# Shaping a minibinder against an eL8-family protein

The starting design is an 88-residue minibinder that rests its second and third helices against a mostly helical patch of its target, a ribosomal protein eL8/eL30/eS12/Gadd45 domain-containing protein from Lactobacillales.

Target sequence: MESIDKKKALNLLGMATRARKLISGEEQVLQSIQKEKVNLVICTTNSSENTVKKIKNKCEYYEIPFIQQFTTEEVSQAIGKQRSIIAIADQGFTKSLMKMKGFNDMNE

Starting binder: SNPDVGAMRAEVQRQLAETEAEIKKVAGMLKTPHLKGAAARVLRRVKALQRKAAEPGITRDELEALEDMIEDAREDIQEIVRREAAAQ

Folding the sequences together gives this model.
Amino acid sequence: MESIDKKKALNLLGMATRARKLISGEEQVLQSIQKEKVNLVICTTNSSENTVKKIKNKCEYYEIPFIQQFTTEEVSQAIGKQRSIIAIADQGFTKSLMKMKGFNDMNE
Amino acid sequence: SNPDVGAMRAEVQRQLAETEAEIKKVAGMLKTPHLKGAAARVLRRVKALQRKAAEPGITRDELEALEDMIEDAREDIQEIVRREAAAQ
């Protein structure tokens, strides 16, 4: 992801947080996936392999897009909490993120 | 292929067949329209898992992922049953 698009994407995570459209934390995200109340799940690039496998498998079953992007530091700074697992509960924010160059072609 | 993978695949396939039979039985008992839709989604997902389990060259890691997804399907079936009973 190009640095300008990364900055825009992280700012959009901050906006989603302020709009109460971002869910964060492993347990809360897992529950929201199961209830089918999220549009996109993001794990940070430095999340543990076991955590990523658990989240990815649940996303695959419930057919929710799953992306690995950003470091835990970058996400935590953008949303104001120390988090490595987040979810976007909004089609508009999800569509805006998915349009950003390089974001969607990481393919997890 | 690795004999442990073959045995694991067979067990996953057995569990998927049981899960498919259970969701079909539950779907046939449902009267609530939105729960019929939920059951159809579970059945579609279980059939997709069956196709994955049958893929040549499936790995142990992929079979472990399928076991996790079977648990998800079973939980969804139980939730559908609970919701139908509450709607009675």
């Amino acid at each position: 992801m190009e640095s300008i698009d990364k900055k825009k994407a992280l700012n959009l995570l901050g906006m989603a947080t302020r709009a109460r459209k971002l869910i964060s934390g492993e347990e809360q995200v897992l529950q929201s996936i199961q209830k089918e109340k999220v549009n996109l799940v993001i794990c940070t690039t430095n999340s543990s392999e076991n955590t990523v496998k658990k989240i990815k498998n649940k996303c695959e079953y419930y057919e929710i897009p799953f992306i690995q992007q950003f470091t835990t530091e970058e996400v935590s700074q953008a949303i104001g909490k120390q988090r490595s697992i987040i979810a976007i509960a909004d089609q508009g924010f999800t569509k805006s993120l998915m349009k950003m160059k390089g974001f969607n072609d990481m393919n997890e | 292929s690795n004999p442990d993978v073959g045995a694991m695949r067979a067990e996953v396939q057995r569990q998927l067949a049981e899960t498919e039979a259970e969701i079909k039985k539950v779907a046939g008992m449902l009267k609530t329209p939105h729960l019929k839709g939920a059951a159809a989604r579970v059945l579609r997902r279980v059939k997709a898992l069956q196709r994955k389990a049958a893929e040549p060259g499936i790995t142990r890691d992929e079979l472990e992922a399928l076991e996790d997804m079977i648990e998800d399907a079973r939980e969804d079936i139980q939730e559908i049953v609970r919701r139908e009973a509450a709607a009675q």

The target's Tyr61 lies at the centre, surrounded by the binder's Arg45, Leu49, Met69, Asp72, Ala73 and Asp76. Salt bridges to the target's Glu36, Lys58, Glu60 and Glu63 frame it. All structures and outcomes here are model predictions, untested by experiment. Every change is made in the binder, and each mutant is built on and compared with the running best, initially this design.

## What comes of changing arginine 44 to tyrosine and methionine 69 to tyrosine?

Predicted affinity is far lower, and the changes are dropped. Arg44 normally pairs with the target's Glu63, while Met69 lies against its Asn57, Glu60 and Tyr61. Lost charge or added bulk could be responsible, but the mutant cannot be placed reliably.

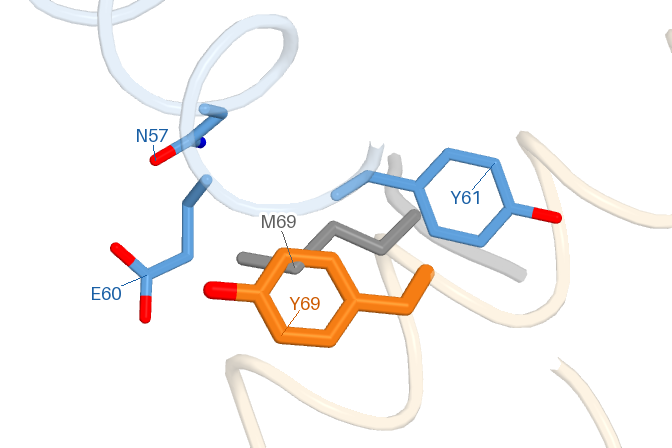
Methionine 69 to tyrosine near target Asn57, Glu60 and Tyr61, with the old side chain gray, the new one orange and target residues blue. These views use one predicted model apiece and draw its polar contacts as dashes; a bond that most other predictions lack is treated as absent in the text.

## How about arginine 45 to alanine, leucine 49 to arginine and alanine 73 to glutamine?

This mutant has far lower predicted affinity and is set aside. Its placement is uncertain, but all three original residues touch the target's Tyr61, and alanine cannot reproduce Arg45's salt bridges to target Glu36 and Glu63.

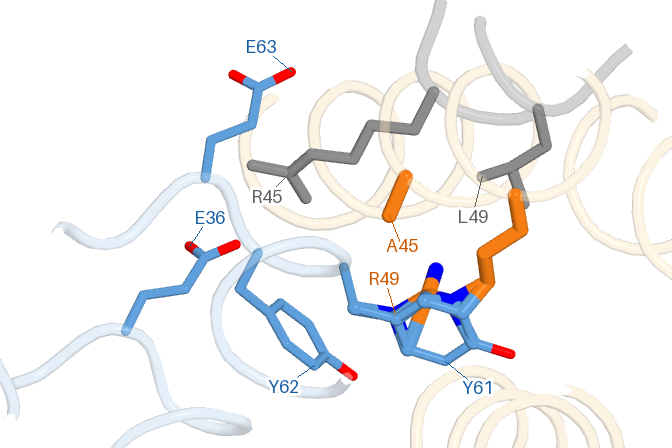
Arginine 45 to alanine and leucine 49 to arginine, with target Glu36, Tyr61, Tyr62 and Glu63.

## What do methionine 69 to leucine and aspartate 72 to tryptophan do?

They leave predicted affinity much lower, so neither stays. Asp72 forms a salt bridge with the target's Lys58 beside its Tyr61 and Tyr62. Tryptophan removes that charge and may crowd the rings, though no dependable complex emerges to show it.

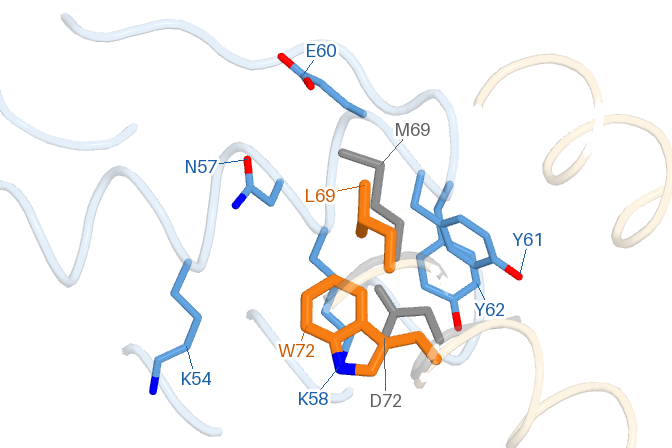
Aspartate 72 to tryptophan and methionine 69 to leucine, near target Asn57, Lys58, Tyr61 and Tyr62.

## What follows from lysine 24 to glutamate, methionine 69 to phenylalanine and aspartate 72 to methionine?

Predicted affinity is about the same, and the starting design remains the running best. Phe69 keeps contact with target Glu60 and Tyr61, while Met72 trades a salt bridge for packing against target Asn57, Lys58 and Tyr61. Position 24 has no lasting contact either way.

Elsewhere, binder Arg41 gains a salt bridge to target Glu36, while binder Arg45 and Lys52 lose theirs to Glu63 and Glu60. Gains and losses may roughly cancel.

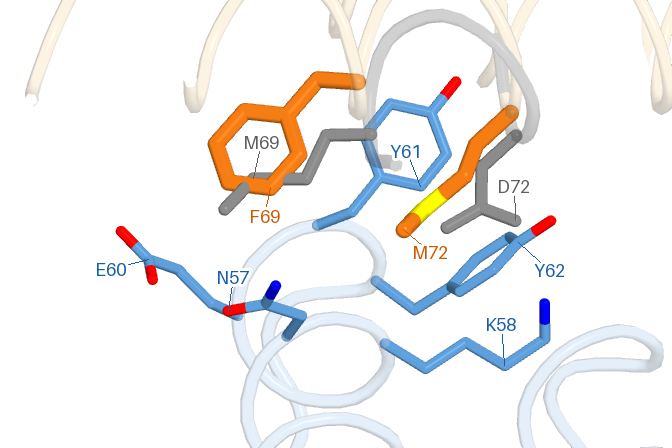
Aspartate 72 to methionine and methionine 69 to phenylalanine, near target Asn57, Lys58, Glu60 and Tyr61.

## How do alanine 65 to serine, methionine 69 to glutamine and alanine 73 to threonine fare?

Far lower predicted affinity rules this mutant out. Originally, Ala65 grazes the target's Asn57, and Met69 and Ala73 meet its Tyr61. Branched threonine might crowd that ring, or the patch may become too polar, but there is no trustworthy placement to decide.

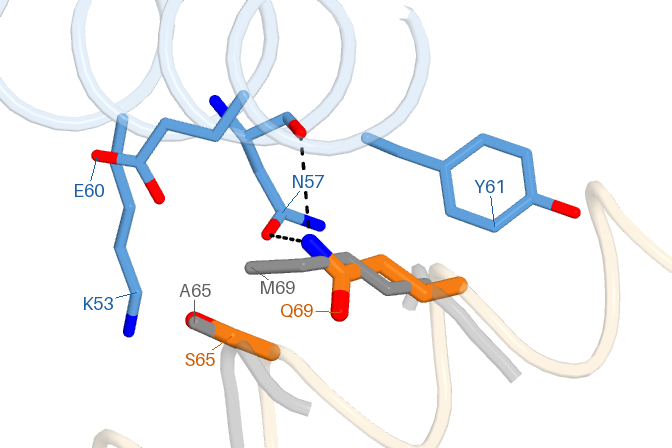
Methionine 69 to glutamine and alanine 65 to serine, with target Lys53, Asn57, Glu60 and Tyr61.

## What about arginine 41 to histidine, leucine 49 to methionine and aspartate 76 to phenylalanine?

Predicted affinity is much lower, and nothing is kept. Arg41 only brushes target Glu36, and Leu49 leans on target Tyr61. Asp76 hydrogen-bonds to the target's Tyr61 and Tyr62, which phenylalanine cannot do. That is a plausible cost, although the mutant's position is unresolved.

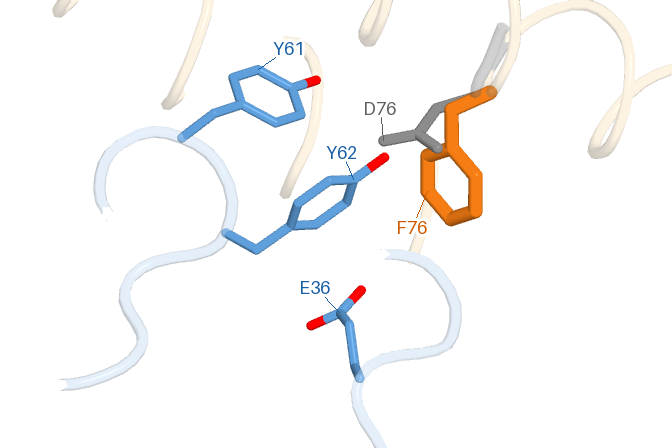
Aspartate 76 to phenylalanine, laid onto the earlier design's pose, with target Glu36, Tyr61 and Tyr62.

## What happens with leucine 49 to arginine and glutamate 75 to histidine?

Predicted affinity is higher, making this the running best. Arg49 still lies against the target's Tyr61 and takes over the salt bridge to its Glu60 from binder Lys52. Arginine's long stem and charged tip seem suited to a ring beside an acid. His75 rests against target Gln34, replacing a hydrogen bond.

Binder Arg41 also pairs with target Glu36, while binder Asp68 and Asp76 lose hydrogen bonds to Asn57 and Tyr61. Either change could account for the gain.

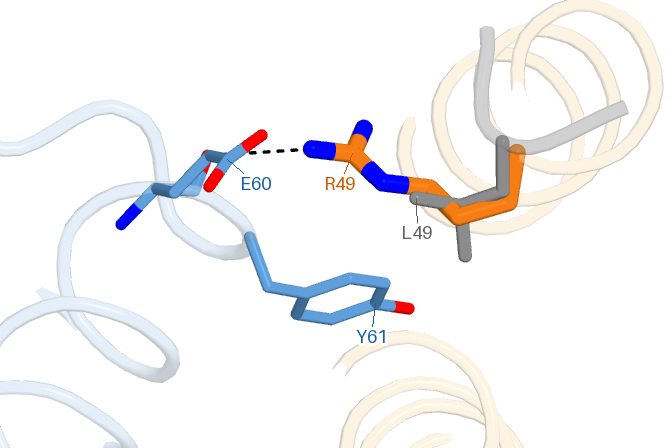
Leucine 49 to arginine, with target Glu60 and Tyr61.

## How about arginine 49 to leucine and aspartate 68 to glutamate?

The pair gives higher predicted affinity and is carried forward. Leu49 keeps contact with the target's Tyr61 but gives up the bridge to its Glu60. Glu68, like aspartate, only skims target Asn57. Binder His75 gains a hydrogen bond to target Gln34, but the contacts do not clearly explain the improvement.

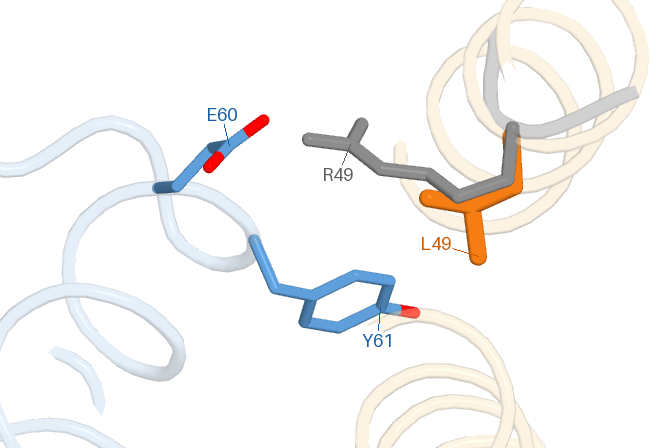
Arginine 49 to leucine, with target Glu60 and Tyr61.

## What do arginine 45 to lysine, aspartate 61 to leucine and aspartate 72 to glycine do?

Predicted affinity is far lower, so the running best stands. Removing the aspartates forfeits salt bridges to target Lys53 and Lys58. Lysine keeps Arg45's charge but may not span its network with the target's Glu36, Glu63 and backbone. No convincing bound arrangement is found.

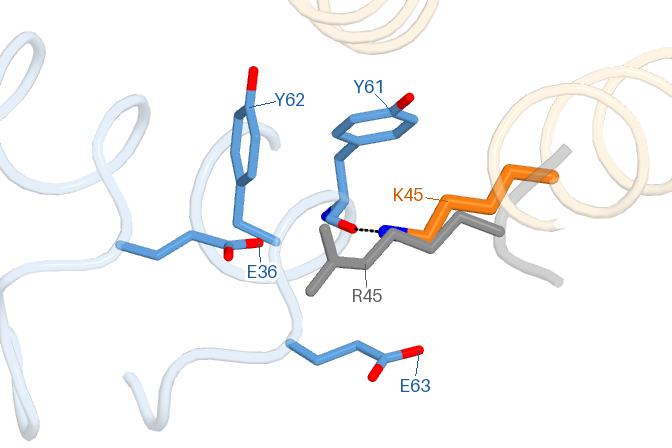
Arginine 45 to lysine, with target Glu36, Tyr61, Tyr62 and Glu63.

## What comes of methionine 69 to leucine and histidine 75 to leucine?

The mutant is lower in predicted affinity and is dropped. Leu69 reaches the target's Tyr61 but no longer its Asn57 or Glu60, and Leu75 cannot hydrogen-bond to its Gln34. Binder Asp72 and Ala73 also lose their packing against Tyr61, suggesting a looser fit.

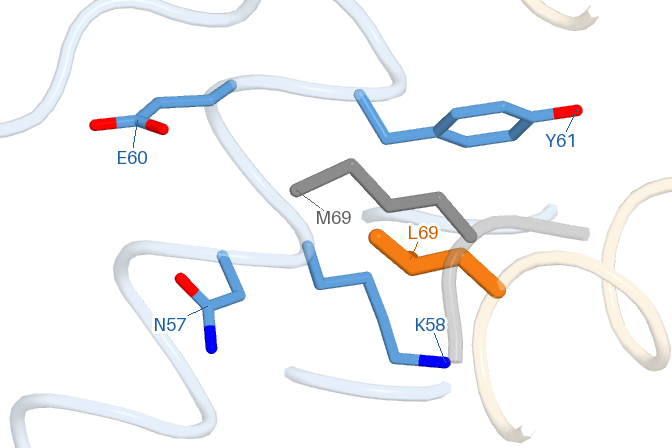
Methionine 69 to leucine, with target Asn57, Lys58, Glu60 and Tyr61.

## How do glutamate 68 to asparagine, aspartate 72 to tryptophan and alanine 73 to tyrosine fare?

With predicted affinity far lower, none is kept. Glu68 has little contact to lose, but Asp72 bridges to target Lys58 and, with Ala73, lies against target Tyr61. Large rings probably overfill this space, though the complex is too uncertain to inspect.

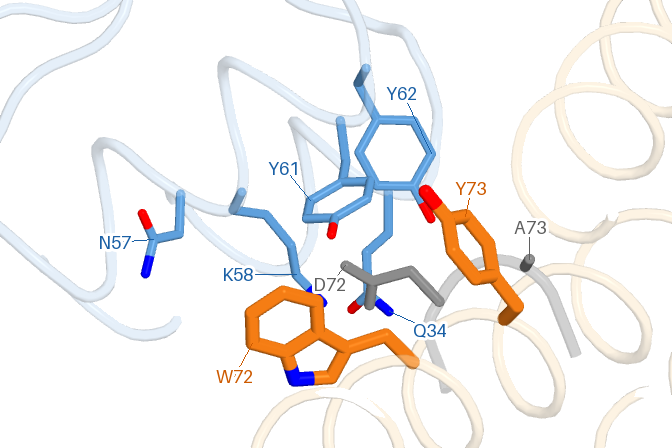
Aspartate 72 to tryptophan and alanine 73 to tyrosine, near target Lys58, Tyr61 and Tyr62.

## What happens with leucine 49 to valine and alanine 73 to serine?

Predicted affinity is lower, and the running best holds. Val49 still meets the target's Tyr61, while Ser73 replaces alanine's packing with a hydrogen bond to it. That bond may not repay the cost of taking a hydroxyl out of water, or the shorter valine may fit less well.

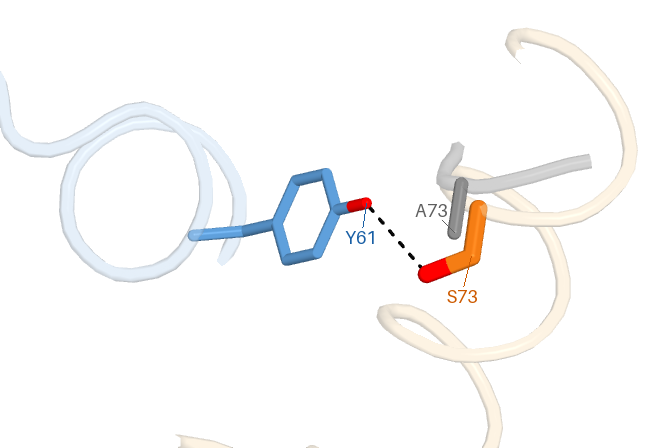
Alanine 73 to serine, with target Tyr61.

## What about aspartate 72 to asparagine and aspartate 76 to proline?

These changes give much lower predicted affinity and are discarded. Asn72 reduces the salt bridge with target Lys58 to a hydrogen bond. Pro76 loses the hydrogen bond to target Tyr62 and may distort the third helix. In keeping with that, binder Met69 loses packing against target Asn57, and binder His75 loses its bond to Gln34.

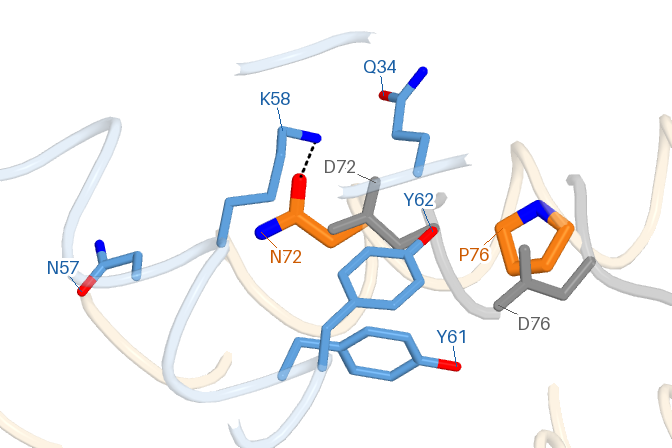
Aspartate 72 to asparagine and aspartate 76 to proline, near target Gln34, Lys58, Tyr61 and Tyr62.

## What follows from leucine 49 to arginine, methionine 69 to glutamine and glutamate 71 to glutamine?

Predicted affinity is higher, and this becomes the running best. Gln69 preserves packing against the target's Asn57 and Tyr61 while adding hydrogen bonds to its Asn57 and Glu60. Arg49 keeps the Tyr61 contact and bonds to the Glu60 backbone. Position 71 makes no persistent contact before or after.

The backbone of binder Ala65 also bonds to target Asn57, although binder His75 loses its bond to Gln34. The new polar network plausibly explains the gain. Arg49 and Gln69 each appear in an earlier discarded mutant, so the accompanying residues seem to matter.

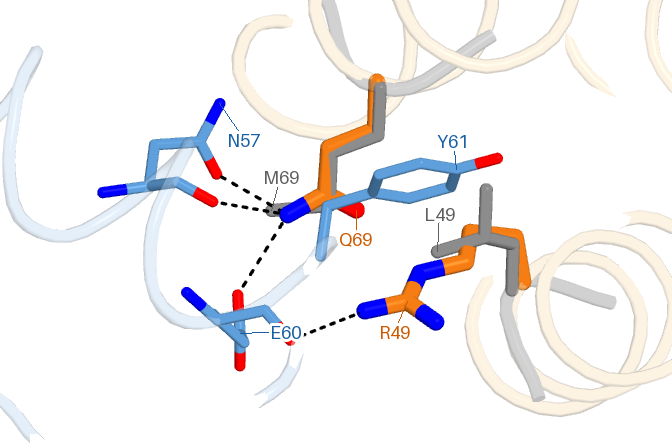
Methionine 69 to glutamine and leucine 49 to arginine, with target Asn57, Glu60 and Tyr61.

## What do arginine 45 to leucine, glutamine 69 to glycine and aspartate 72 to alanine do?

They make predicted affinity far lower and are not adopted. The replacements cannot form the salt bridges to target Glu36, Glu63 and Lys58, or glutamine's hydrogen bonds to target Asn57 and Glu60. This may be why the mutant has no well-defined placement.

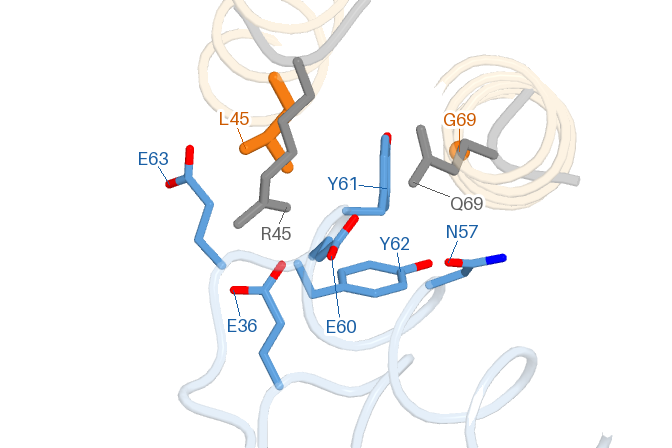
Arginine 45 to leucine and glutamine 69 to glycine, near target Glu36, Asn57, Glu60, Tyr61 and Glu63.

## How about glutamate 64 to lysine and histidine 75 to asparagine?

Predicted affinity comes out lower, so neither is kept. Position 64 loses its faint contact with target Lys53, and binder Asp61 loses its salt bridge to that lysine, perhaps because Lys64 repels it. Asn75 only grazes target Gln34, where histidine rests against it. Binder Asp76 regains a hydrogen bond to target Tyr61, apparently too little to compensate.

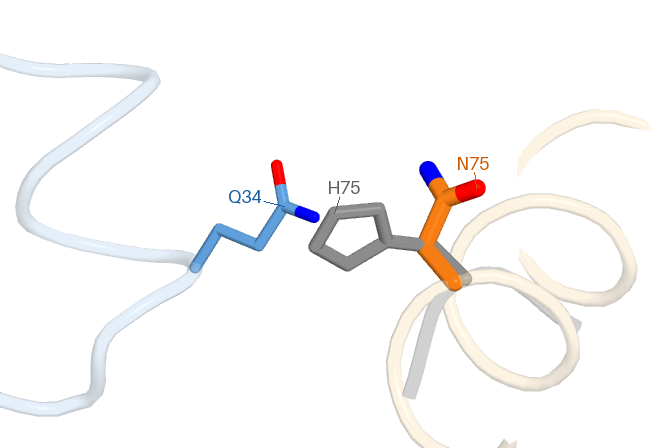
Histidine 75 to asparagine, with target Gln34.

## The resulting design and what the target favors

The best design overall is the mutant that brings in Arg49, Gln69 and Gln71, retaining Glu68 and His75 from earlier. Its predicted affinity is far higher than the starting design's, and its interface is modelled with confidence.

Final binder: SNPDVGAMRAEVQRQLAETEAEIKKVAGMLKTPHLKGAAARVLRRVKARQRKAAEPGITRDELEALEEQIQDARHDIQEIVRREAAAQ

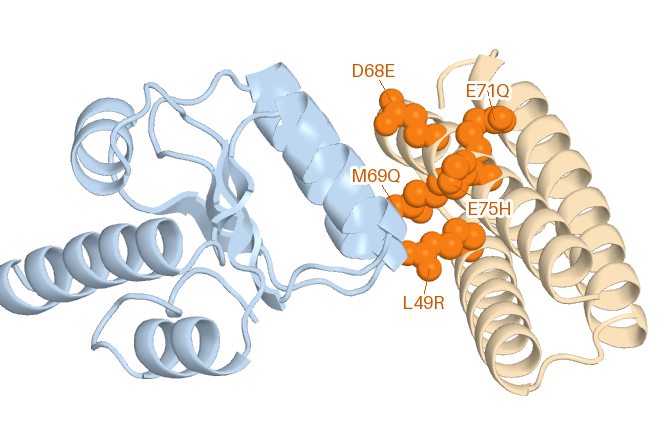
The final complex, with the target pale blue, the binder pale orange and side chains that differ from the start as orange spheres.

The predictions favor a binder that encloses the target's Tyr61 while satisfying the polar groups around it. On the second helix, that means arginine at 45, bridging target Glu36 and Glu63 and bonding to the backbone of Tyr61 and Tyr62. Binder Arg41 also pairs with Glu36, and either arginine or leucine at 49 covers Tyr61.

On the third helix, they favor glutamine at 69 for target Asn57 and Glu60, a small alanine at 73 against Tyr61, and histidine at 75 beside Gln34. Binder aspartates at 61, 72 and 76 meet target Lys53, Lys58 and Tyr62 respectively, although methionine at 72 is tolerated in one combination.

Because every mutant combines changes, these individual preferences are inferences. On that basis, the predictions argue against replacing binder Arg45, putting tryptophan at 72 or leucine at 69, enlarging Ala73, or exchanging Asp76 for phenylalanine or proline.